# Nanobody substitutions against gamma-glutamylcyclotransferase

The target is gamma-glutamylcyclotransferase from Deinococcus, possibly a single domain of it.

Target sequence: MPADPTPDLPSSVFVYGTLMPDERYSGVASAAGAPERAERATLPGFVLHHLSPEGYPAVTPGAGTVHGWVLHYAPGTWAAALAHLDDLEGLHLRPPLYRRVPATPVTDAGTGRAWVYVYAREARLSAPGAVPVPSGRWTDVPDRHAPTPWPGDETEA

Starting nanobody, numbered sequentially along its chain: QVQLVESGGGLVQAGGSLRLSCAASGLRIIVFIMGWFRQAPGKEREFVAAISYLGDTKYADSVKGRFTISRDNSKNTQYLQMNSLKPEDTAVYYCAAGNEKGSATDDGDFYWGQGTQVTVSS

Computed backbone of the complex, before any changes:
Amino acid sequence: MPADPTPDLPSSVFVYGTLMPDERYSGVASAAGAPERAERATLPGFVLHHLSPEGYPAVTPGAGTVHGWVLHYAPGTWAAALAHLDDLEGLHLRPPLYRRVPATPVTDAGTGRAWVYVYAREARLSAPGAVPVPSGRWTDVPDRHAPTPWPGDETEA
Amino acid sequence: QVQLVESGGGLVQAGGSLRLSCAASGLRIIVFIMGWFRQAPGKEREFVAAISYLGDTKYADSVKGRFTISRDNSKNTQYLQMNSLKPEDTAVYYCAAGNEKGSATDDGDFYWGQGTQVTVSS
């Protein structure tokens, strides 16, 4: 059997937006089985934007701190959970919507390791409707929710 | 590697029923907004029905009460039950899958099937 030289990769994800508990897509985080533990966390070294009219946030590297949660999964559910998260976050779109990268969020237990979804469409962040969130707390954004993006809907300009 | 494959189309008399299926591979439909569009010869493709991640549905006015969209997440397949078919329903029907965080109106984040022909004779 070949050795598995991969460093201990986390079976956890830092969520800061629609995947947080009680947010619109929190059910995606549980679709393959609930996380075995969820804890509040901060992620230094990132900045947060809100994207309007999309109704979801974006993080990119920068001089800031983002607030959210680390969701911890049992080893037996992690691969399936990750597949659902990657699908939602559009890693297979061209260009990708988000990329999944390792990160070091801070919890009450100290600094840990988790995956994070970093926004991949940087040109969008320079366009109208990308609003910095200096507090790093997406829950501070007023009117952050967006309606269901039905296929074939035409939105007035 | 995403593929959407429609089946169940065919020739049916007016007043009849058909059930279309769309089997997906390379994505997990549970986290997508799934839909159906149709295109008749010489016309633009038009929206027929959709079902969101949370299971909410939307229908074009021309099919409300006659068509029902559904999905079976365990089979990674969505369905369109078409009842009380009319000759005006004759078209190629296309399965569509949209990333809910992407948008059909902004950047073309939809996957499309190849289509299945539905022909309703009077």

All structures and outcomes here are computed: the effect of each substitution is inferred from a model's prediction of the complex, and nothing has been measured.

## 1. F32E

Consider F32E, a CDR1 substitution that is predicted to worsen binding by a wide margin. The parent, here the starting nanobody, is kept.

In the parent, F32 rests against the target's D87. In the variant the modelled pose shifts, and E32 instead hydrogen-bonds to the target's Y25 and sits against its P149. The neighbours rearrange too. R28 leaves the target's A83 and H84 for H92, and V31 loses V28, while I30 picks up L88 and L54 picks up R24. The new contacts do not make up for the change in the prediction. A likely reason is that a negatively charged side chain replaces an aromatic one at a spot that faced an acidic target residue.

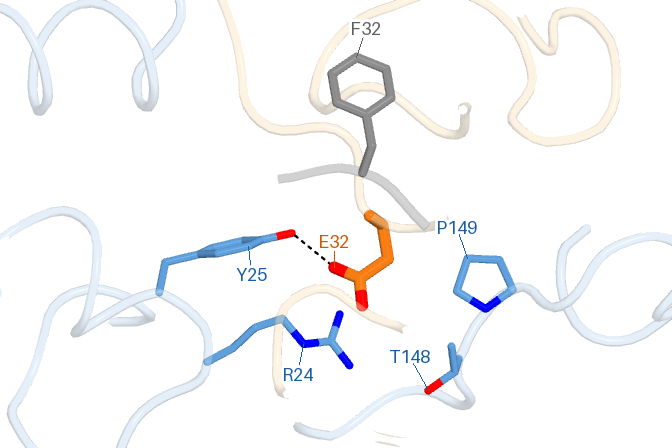
Close-up of F32E, with the old side chain in gray, the new one in orange and the target's R24, Y25, T148 and P149 in blue; the old binder is laid onto the new pose. Dashes in these pictures mark polar contacts in a single prediction; only those that persist from model to model count as bonds in the text.

## 2. D109N

Following D109N, in CDR3, the nanobody is predicted to bind the target more strongly. The substitution is carried forward, and the variant becomes the parent.

Before the change, D109 lies against the target's L93 and forms a salt bridge with its R121. Afterwards, N109 keeps only a light touch on L93, and the salt bridge is gone. On contacts alone this looks like a loss, so they do not explain the predicted gain. The substitution removes a negative charge and keeps a polar side chain of similar size, but nothing in the model shows why that should help here.

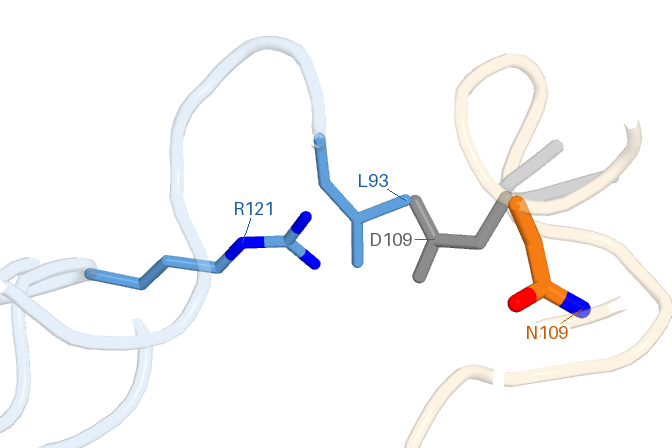
Close-up of D109N, with the target's L93 and R121.

## 3. T105G/G108S

Two CDR3 substitutions are made together, T105G and G108S. Scored against the parent, the pair is predicted to be worse, and the parent stays.

Neither residue has a lasting contact with the target beforehand. Afterwards, G105 only grazes the target's P149, and S108 still reaches nothing. The visible differences lie elsewhere: F32 and Y111 of the binder both lose their contact with the target's H92. Losing two aromatic contacts at H92 may account for the weaker prediction. Since the substitutions come together, the model cannot say which of them matters.

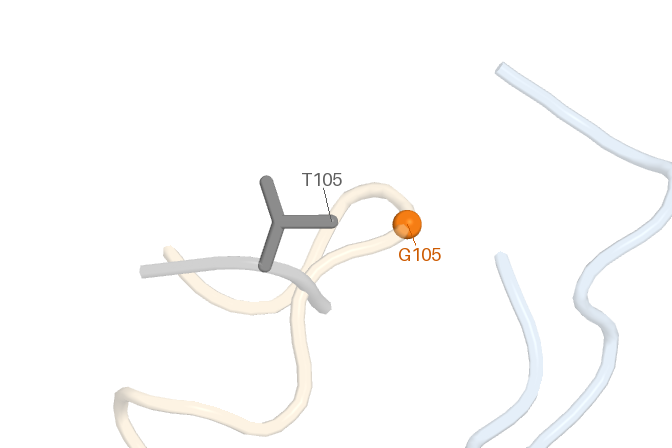
Close-up of T105G, with the old binder laid onto the new pose; no target residue is close enough to be drawn.

## 4. L27V

Against the parent, the L27V variant loses on predicted affinity, and the parent is kept.

L27 is at the start of CDR1, next to R28, and makes only slight contact with the target's D87. V27 makes the same slight contact, and no other contact is seen to change. The substitution trims a hydrophobic side chain without altering its character. The contacts do not explain the drop. The step shows that a residue at the edge of the interface can still matter to the prediction.

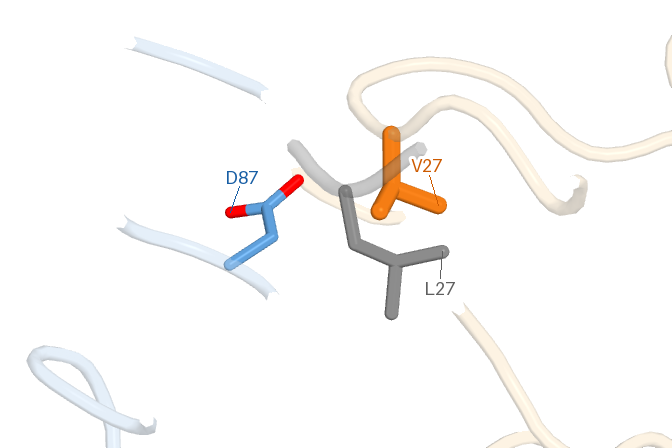
Close-up of L27V, with the target's D87.

## 5. T57D

Consider T57D, in CDR2, which is predicted to worsen binding. The parent stays.

T57 lightly touches the target's W150, and D57 has no lasting contact at all. Several neighbours also lose ground. The backbone of R28 gives up its hydrogen bond to the target's D87, and both I33 and A50 move off P151. The one gain is A104 of CDR3, which now meets the target's E154. A plausible reason is charge: D57 adds a second acid beside the binder's D56, in a region where the target presents an acid of its own, D153.

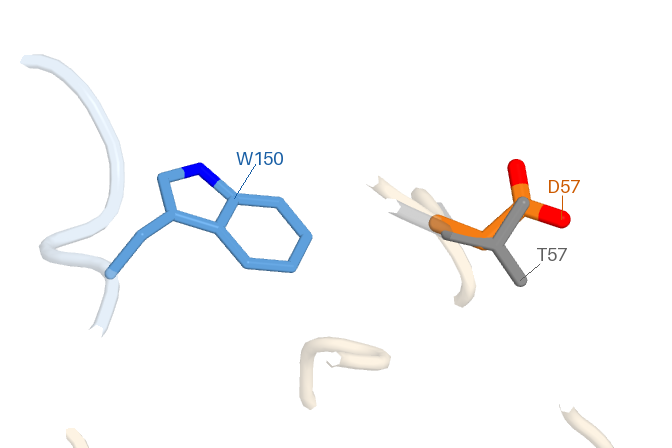
Close-up of T57D, with the target's W150.

## 6. N99S

Following N99S, in CDR3, the nanobody is predicted to bind the target more weakly, and the parent is kept.

N99 is well engaged in the parent. Its side chain hydrogen-bonds to the target's backbone at D87 and L88, and it also rests against L93. S99 stays in the same neighbourhood but only brushes D87, L88, H92 and L93, and the hydrogen bonds are lost. Both side chains are polar, so polarity alone does not seem to be enough. Serine is shorter, and the likely reason for the weaker prediction is that it no longer reaches the target's backbone.

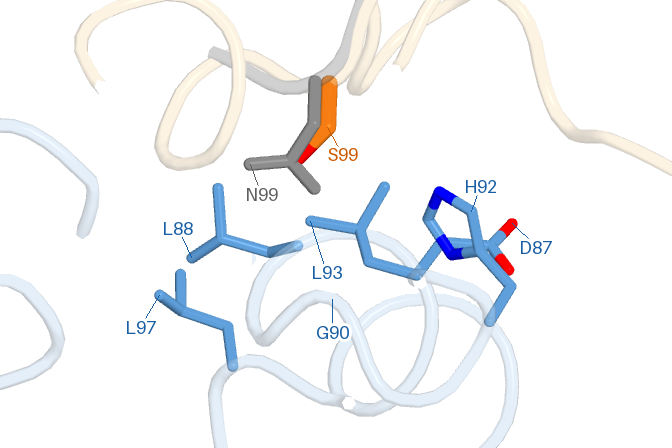
Close-up of N99S, with the target's D87, L88, G90, H92, L93 and L97.

## 7. S52N/D107R

This step joins S52N in CDR2 with D107R in CDR3. Scored against the parent, the pair is predicted to be better. Both substitutions are carried forward in the new parent.

S52 sits against the target's W150. N52 keeps that contact and adds a hydrogen bond to T148 as well as packing against it. D107 has no lasting contact beforehand, and R107 only grazes P151. Around them, V31 gains L88, N99 gains H92 and E100 gains T148, while K101 loses Y98. The larger, polar side chain at position 52 is a reasonable candidate for the gain, because it reaches a polar target residue that serine does not. The two substitutions are not separated, however, so D107R may contribute too.

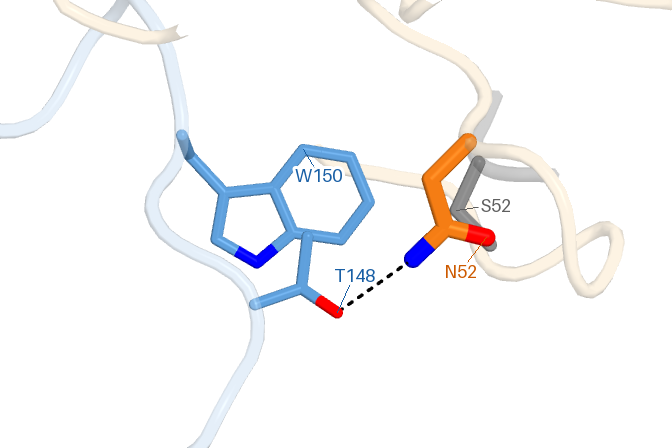
Close-up of S52N, with the target's T148 and W150.

## 8. N52D/Y53D

Two adjacent CDR2 residues change together, N52D and Y53D. Against the parent, the pair loses heavily on predicted affinity, and the parent stays.

In the parent, N52 hydrogen-bonds to the target's T148 and rests against T148 and W150. Next to it, Y53 lies against Y25, G27 and V28, and its side chain hydrogen-bonds to the backbone of G27 and V28. With both residues changed to aspartate, the model no longer settles on a reliable placement, so no new contacts can be described. The likely reason is that the pair gives up tyrosine's aromatic bulk and adds two negative charges, though the share of each substitution is unknown.

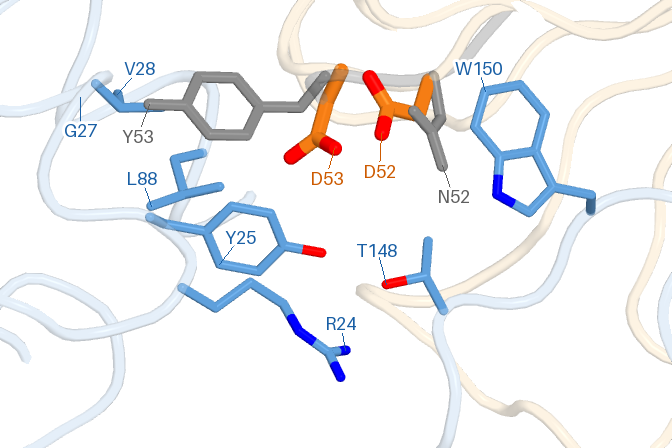
Close-up of Y53D and N52D, with the target's R24, Y25, G27, V28, L88, T148 and W150.

## 9. D56N/G102A

Consider D56N in CDR2 together with G102A in CDR3, a pair that is predicted to worsen binding. The parent is kept.

At the two positions themselves, little changes. N56 rests against the target's W150 just as D56 does. A102 lightly touches Y56, L93 and L97, as G102 does, but loses a slight contact with R121. The larger changes are nearby. N52 loses both its hydrogen bond to T148 and its packing there, and V31 loses L88. In return, I33 reaches W150, and K101 gains a hydrogen bond and packing at Y98. Losing the polar contact between N52 and T148 may explain the result, but neither substitution can be singled out.

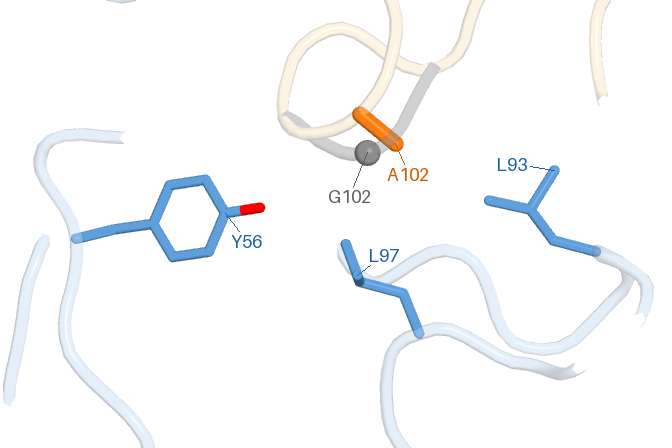
Close-up of G102A, with the target's Y56, L93 and L97.

## 10. N52E

Following N52E, in CDR2, the nanobody is predicted to bind the target far more weakly, and the parent stays.

N52 hydrogen-bonds to the target's T148 and sits against T148 and W150. E52 keeps W150 but loses T148 entirely. E100 also lets go of T148, and K101 trades L97 for Y98. This substitution is made alone, so the large predicted loss belongs to position 52. The likely reason is that a charged side chain replaces a neutral polar one and the hydrogen bond to T148 goes with it.

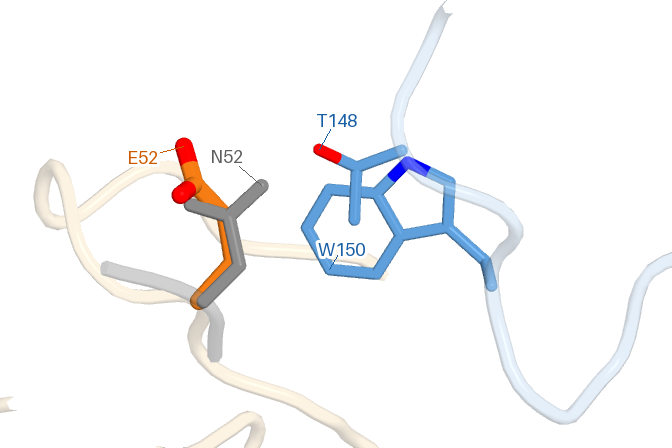
Close-up of N52E, with the target's T148 and W150.

## 11. L54D

Scored against the parent, L54D in CDR2 is predicted to be about equivalent. It is not carried forward.

L54 has no lasting contact with the target, and D54 manages only a light touch on T148. Elsewhere, T105 gains a hydrogen bond to the target's T155. Exchanging a hydrophobic side chain for a charged one would be a drastic change in a buried spot. Here it costs nothing in the prediction, probably because the leucine was doing little at the interface.

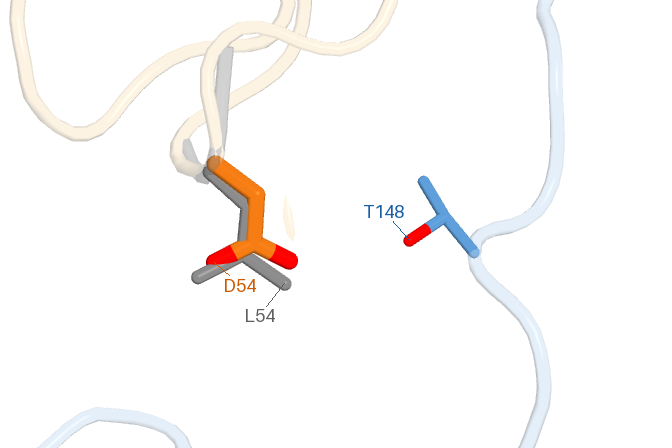
Close-up of L54D, with the target's T148.

## 12. R28F/S103N

R28F in CDR1 is paired with S103N in CDR3. Against the parent, the double variant loses on predicted affinity, and the parent is kept.

R28 is one of the busiest residues in the parent. Its side chain forms a salt bridge with the target's D87, hydrogen-bonds to the backbone of A83, and lies against A83 and H84. Its own backbone also hydrogen-bonds to D87. F28 keeps only the contact with H84. S103 lightly touches L93, N103 has no lasting contact, and K101 loses L97. The likely reason is that phenylalanine, being uncharged, cannot pair with D87, although S103N may add to the loss.

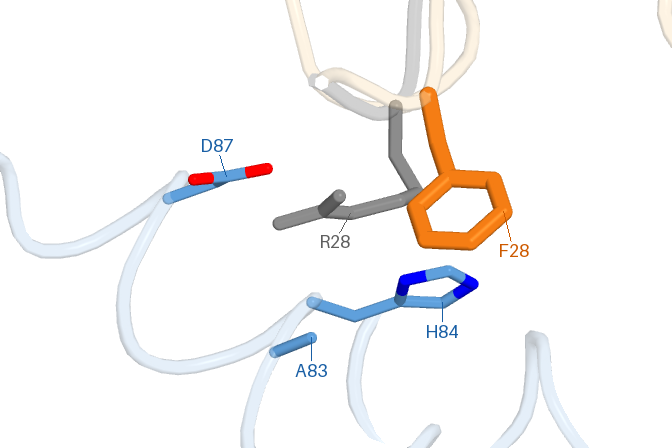
Close-up of R28F, with the target's A83, H84 and D87.

## 13. V31A/L54D

V31A in CDR1 is combined with L54D in CDR2. Consider the pair, which is predicted to improve binding. Both substitutions are carried forward in the new parent.

V31 rests against the target's V28, D87 and L88. The smaller A31 keeps D87 and L88 but gives up V28, which the binder's I30 now contacts. D54 forms a salt bridge with the target's R24, a contact it did not make when L54D was tried alone. Other changes run both ways: E100 trades T148 for L88, K101 trades L97 for Y98, and Y53 loses its hydrogen bond to the backbone of V28. The opposite charges of D54 and R24 offer a plausible reason. Still, L54D alone was neutral, so the gain may come from V31A or from the combination.

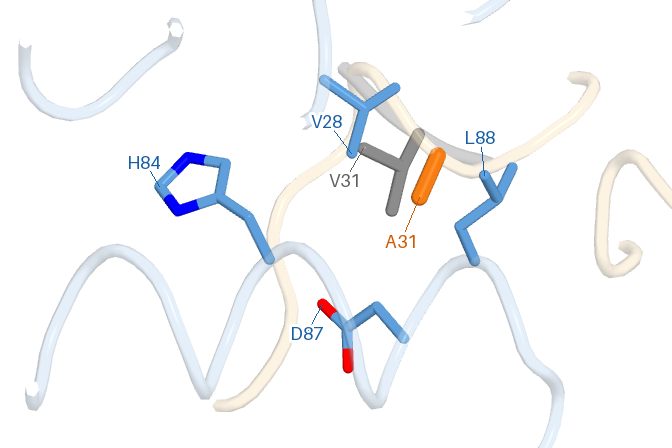
Close-up of V31A, with the target's V28, H84, D87 and L88.

## 14. R28P

Following R28P, in CDR1, the nanobody is predicted to bind the target far more weakly, and the parent stays.

The parent's R28 makes the same set of contacts as before: the salt bridge and backbone hydrogen bond to the target's D87, the side-chain hydrogen bond to the backbone of A83, and packing against A83 and H84. With P28, the model gives no dependable placement for the residue, so its new contacts cannot be read. Proline has no charge to offer D87, which is the likely reason for at least part of the predicted loss.

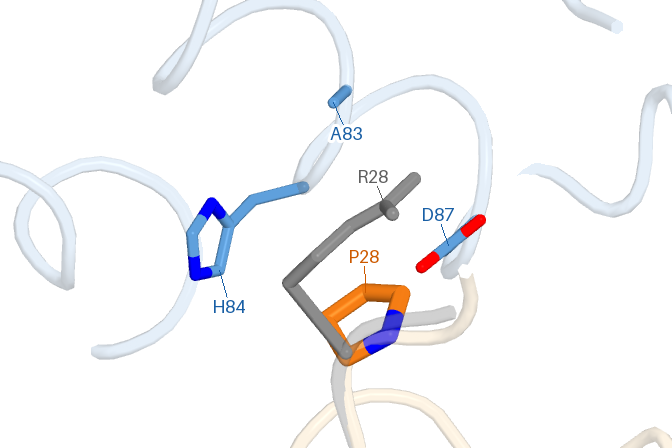
Close-up of R28P, with the target's A83, H84 and D87; the variant is laid onto the earlier design's pose.

## 15. A31T/A104P

This step pairs A31T in CDR1 with A104P in CDR3. Scored against the parent, the pair is predicted to be worse, and the parent is kept.

Contacts at the changed positions do not shrink. T31 still meets the target's D87 and L88 and adds V28 and H84, while P104 stays against P149 as A104 does. Y53 also gains G27. The only listed loss is I30's contact with V28. T31 may crowd I30 away from V28, since threonine is larger than alanine, but that is a tentative reading. The contacts do not clearly explain the result, and the two substitutions are not separated.

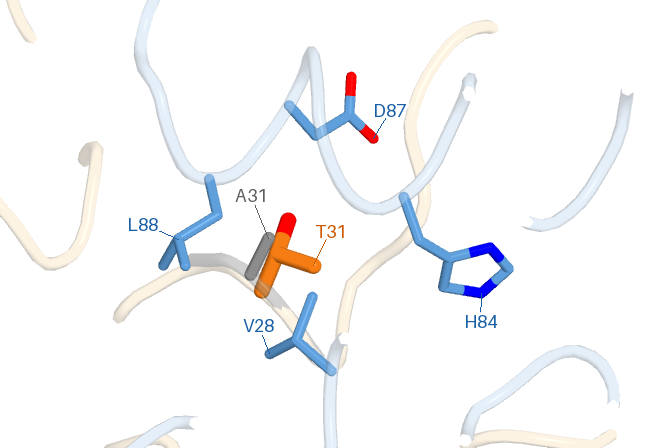
Close-up of A31T, with the target's V28, H84, D87 and L88.

## 16. T105L

Against the parent, the T105L variant, changed in CDR3, ties on predicted affinity. The parent stays.

T105 rests against the target's P149 and E154. L105 keeps P149 and loses E154, and I30 loses its contact with V28. A larger hydrophobic side chain suits the nonpolar P149, which may offset the contact lost at E154. The prediction shows no clear preference between the two residues.

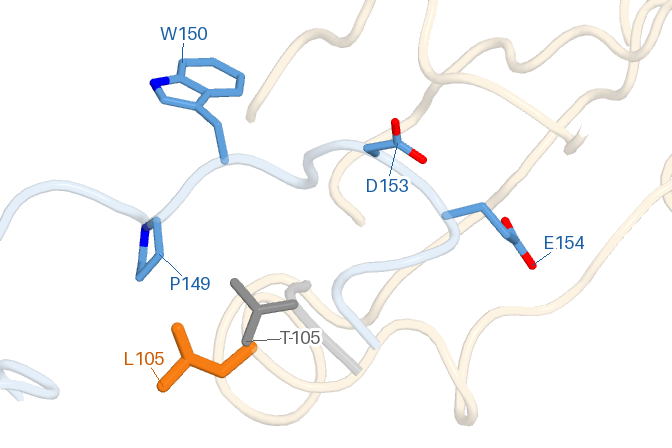
Close-up of T105L, with the target's P149, W150, D153 and E154.

## The resulting design

The best design is the variant from step 13. It carries V31A, S52N, L54D, D107R and D109N, and it is predicted to bind far better than the starting nanobody. In its modelled complex, N109 now hydrogen-bonds to the target's backbone at R94.

Final sequence: QVQLVESGGGLVQAGGSLRLSCAASGLRIIAFIMGWFRQAPGKEREFVAAINYDGDTKYADSVKGRFTISRDNSKNTQYLQMNSLKPEDTAVYYCAAGNEKGSATDRGNFYWGQGTQVTVSS

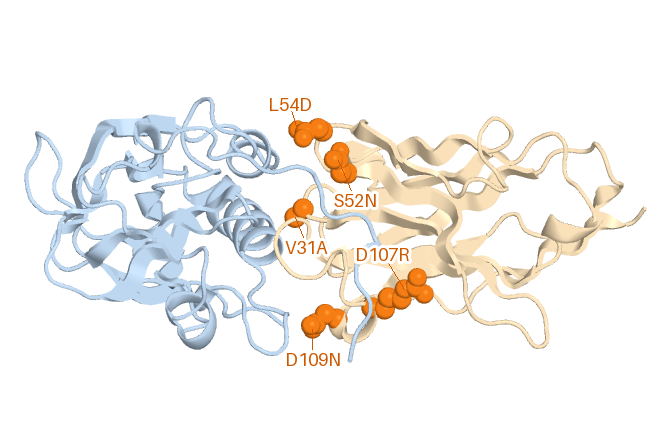
The whole final complex, with the target in pale blue, the binder in pale orange, and the side chains that differ from the start as orange spheres.

## What this target wants from a binder

The predictions favor a positive charge facing the target's D87. R28 fills that role, and both replacements tried there, F and P, are predicted to be worse, though F came with a second substitution. K58 and K101 make similar salt bridges with D153 and E89, but neither was varied, so their importance is only inferred.

Near the target's D87 and L88, the predictions favor asparagine at position 99, whose side chain reaches the backbone where serine falls short. At position 52 they favor a neutral polar side chain that meets T148 and W150. Glutamate there is strongly disfavored, and aspartate fares badly in a pair. Position 32 favors an aromatic residue over glutamate. Y53 makes extensive contacts around Y25, G27 and V28, but it was tested only alongside N52D.

Position 31 seems to accept a small side chain. Alanine appears in a pair that gains and threonine in a pair that loses, so this remains tentative. At position 109, asparagine is favored over aspartate for reasons the contacts do not show. Position 105 tolerates either threonine or leucine.

The main thing to avoid is a new negative charge at positions 32, 52 or 57. Acids are not ruled out everywhere: aspartate at position 54, close to the target's R24, is neutral alone and part of a favorable pair. For this target, the predictions favor placing each charge opposite its complement, and keeping neutral polar or aromatic side chains where they already reach the surface.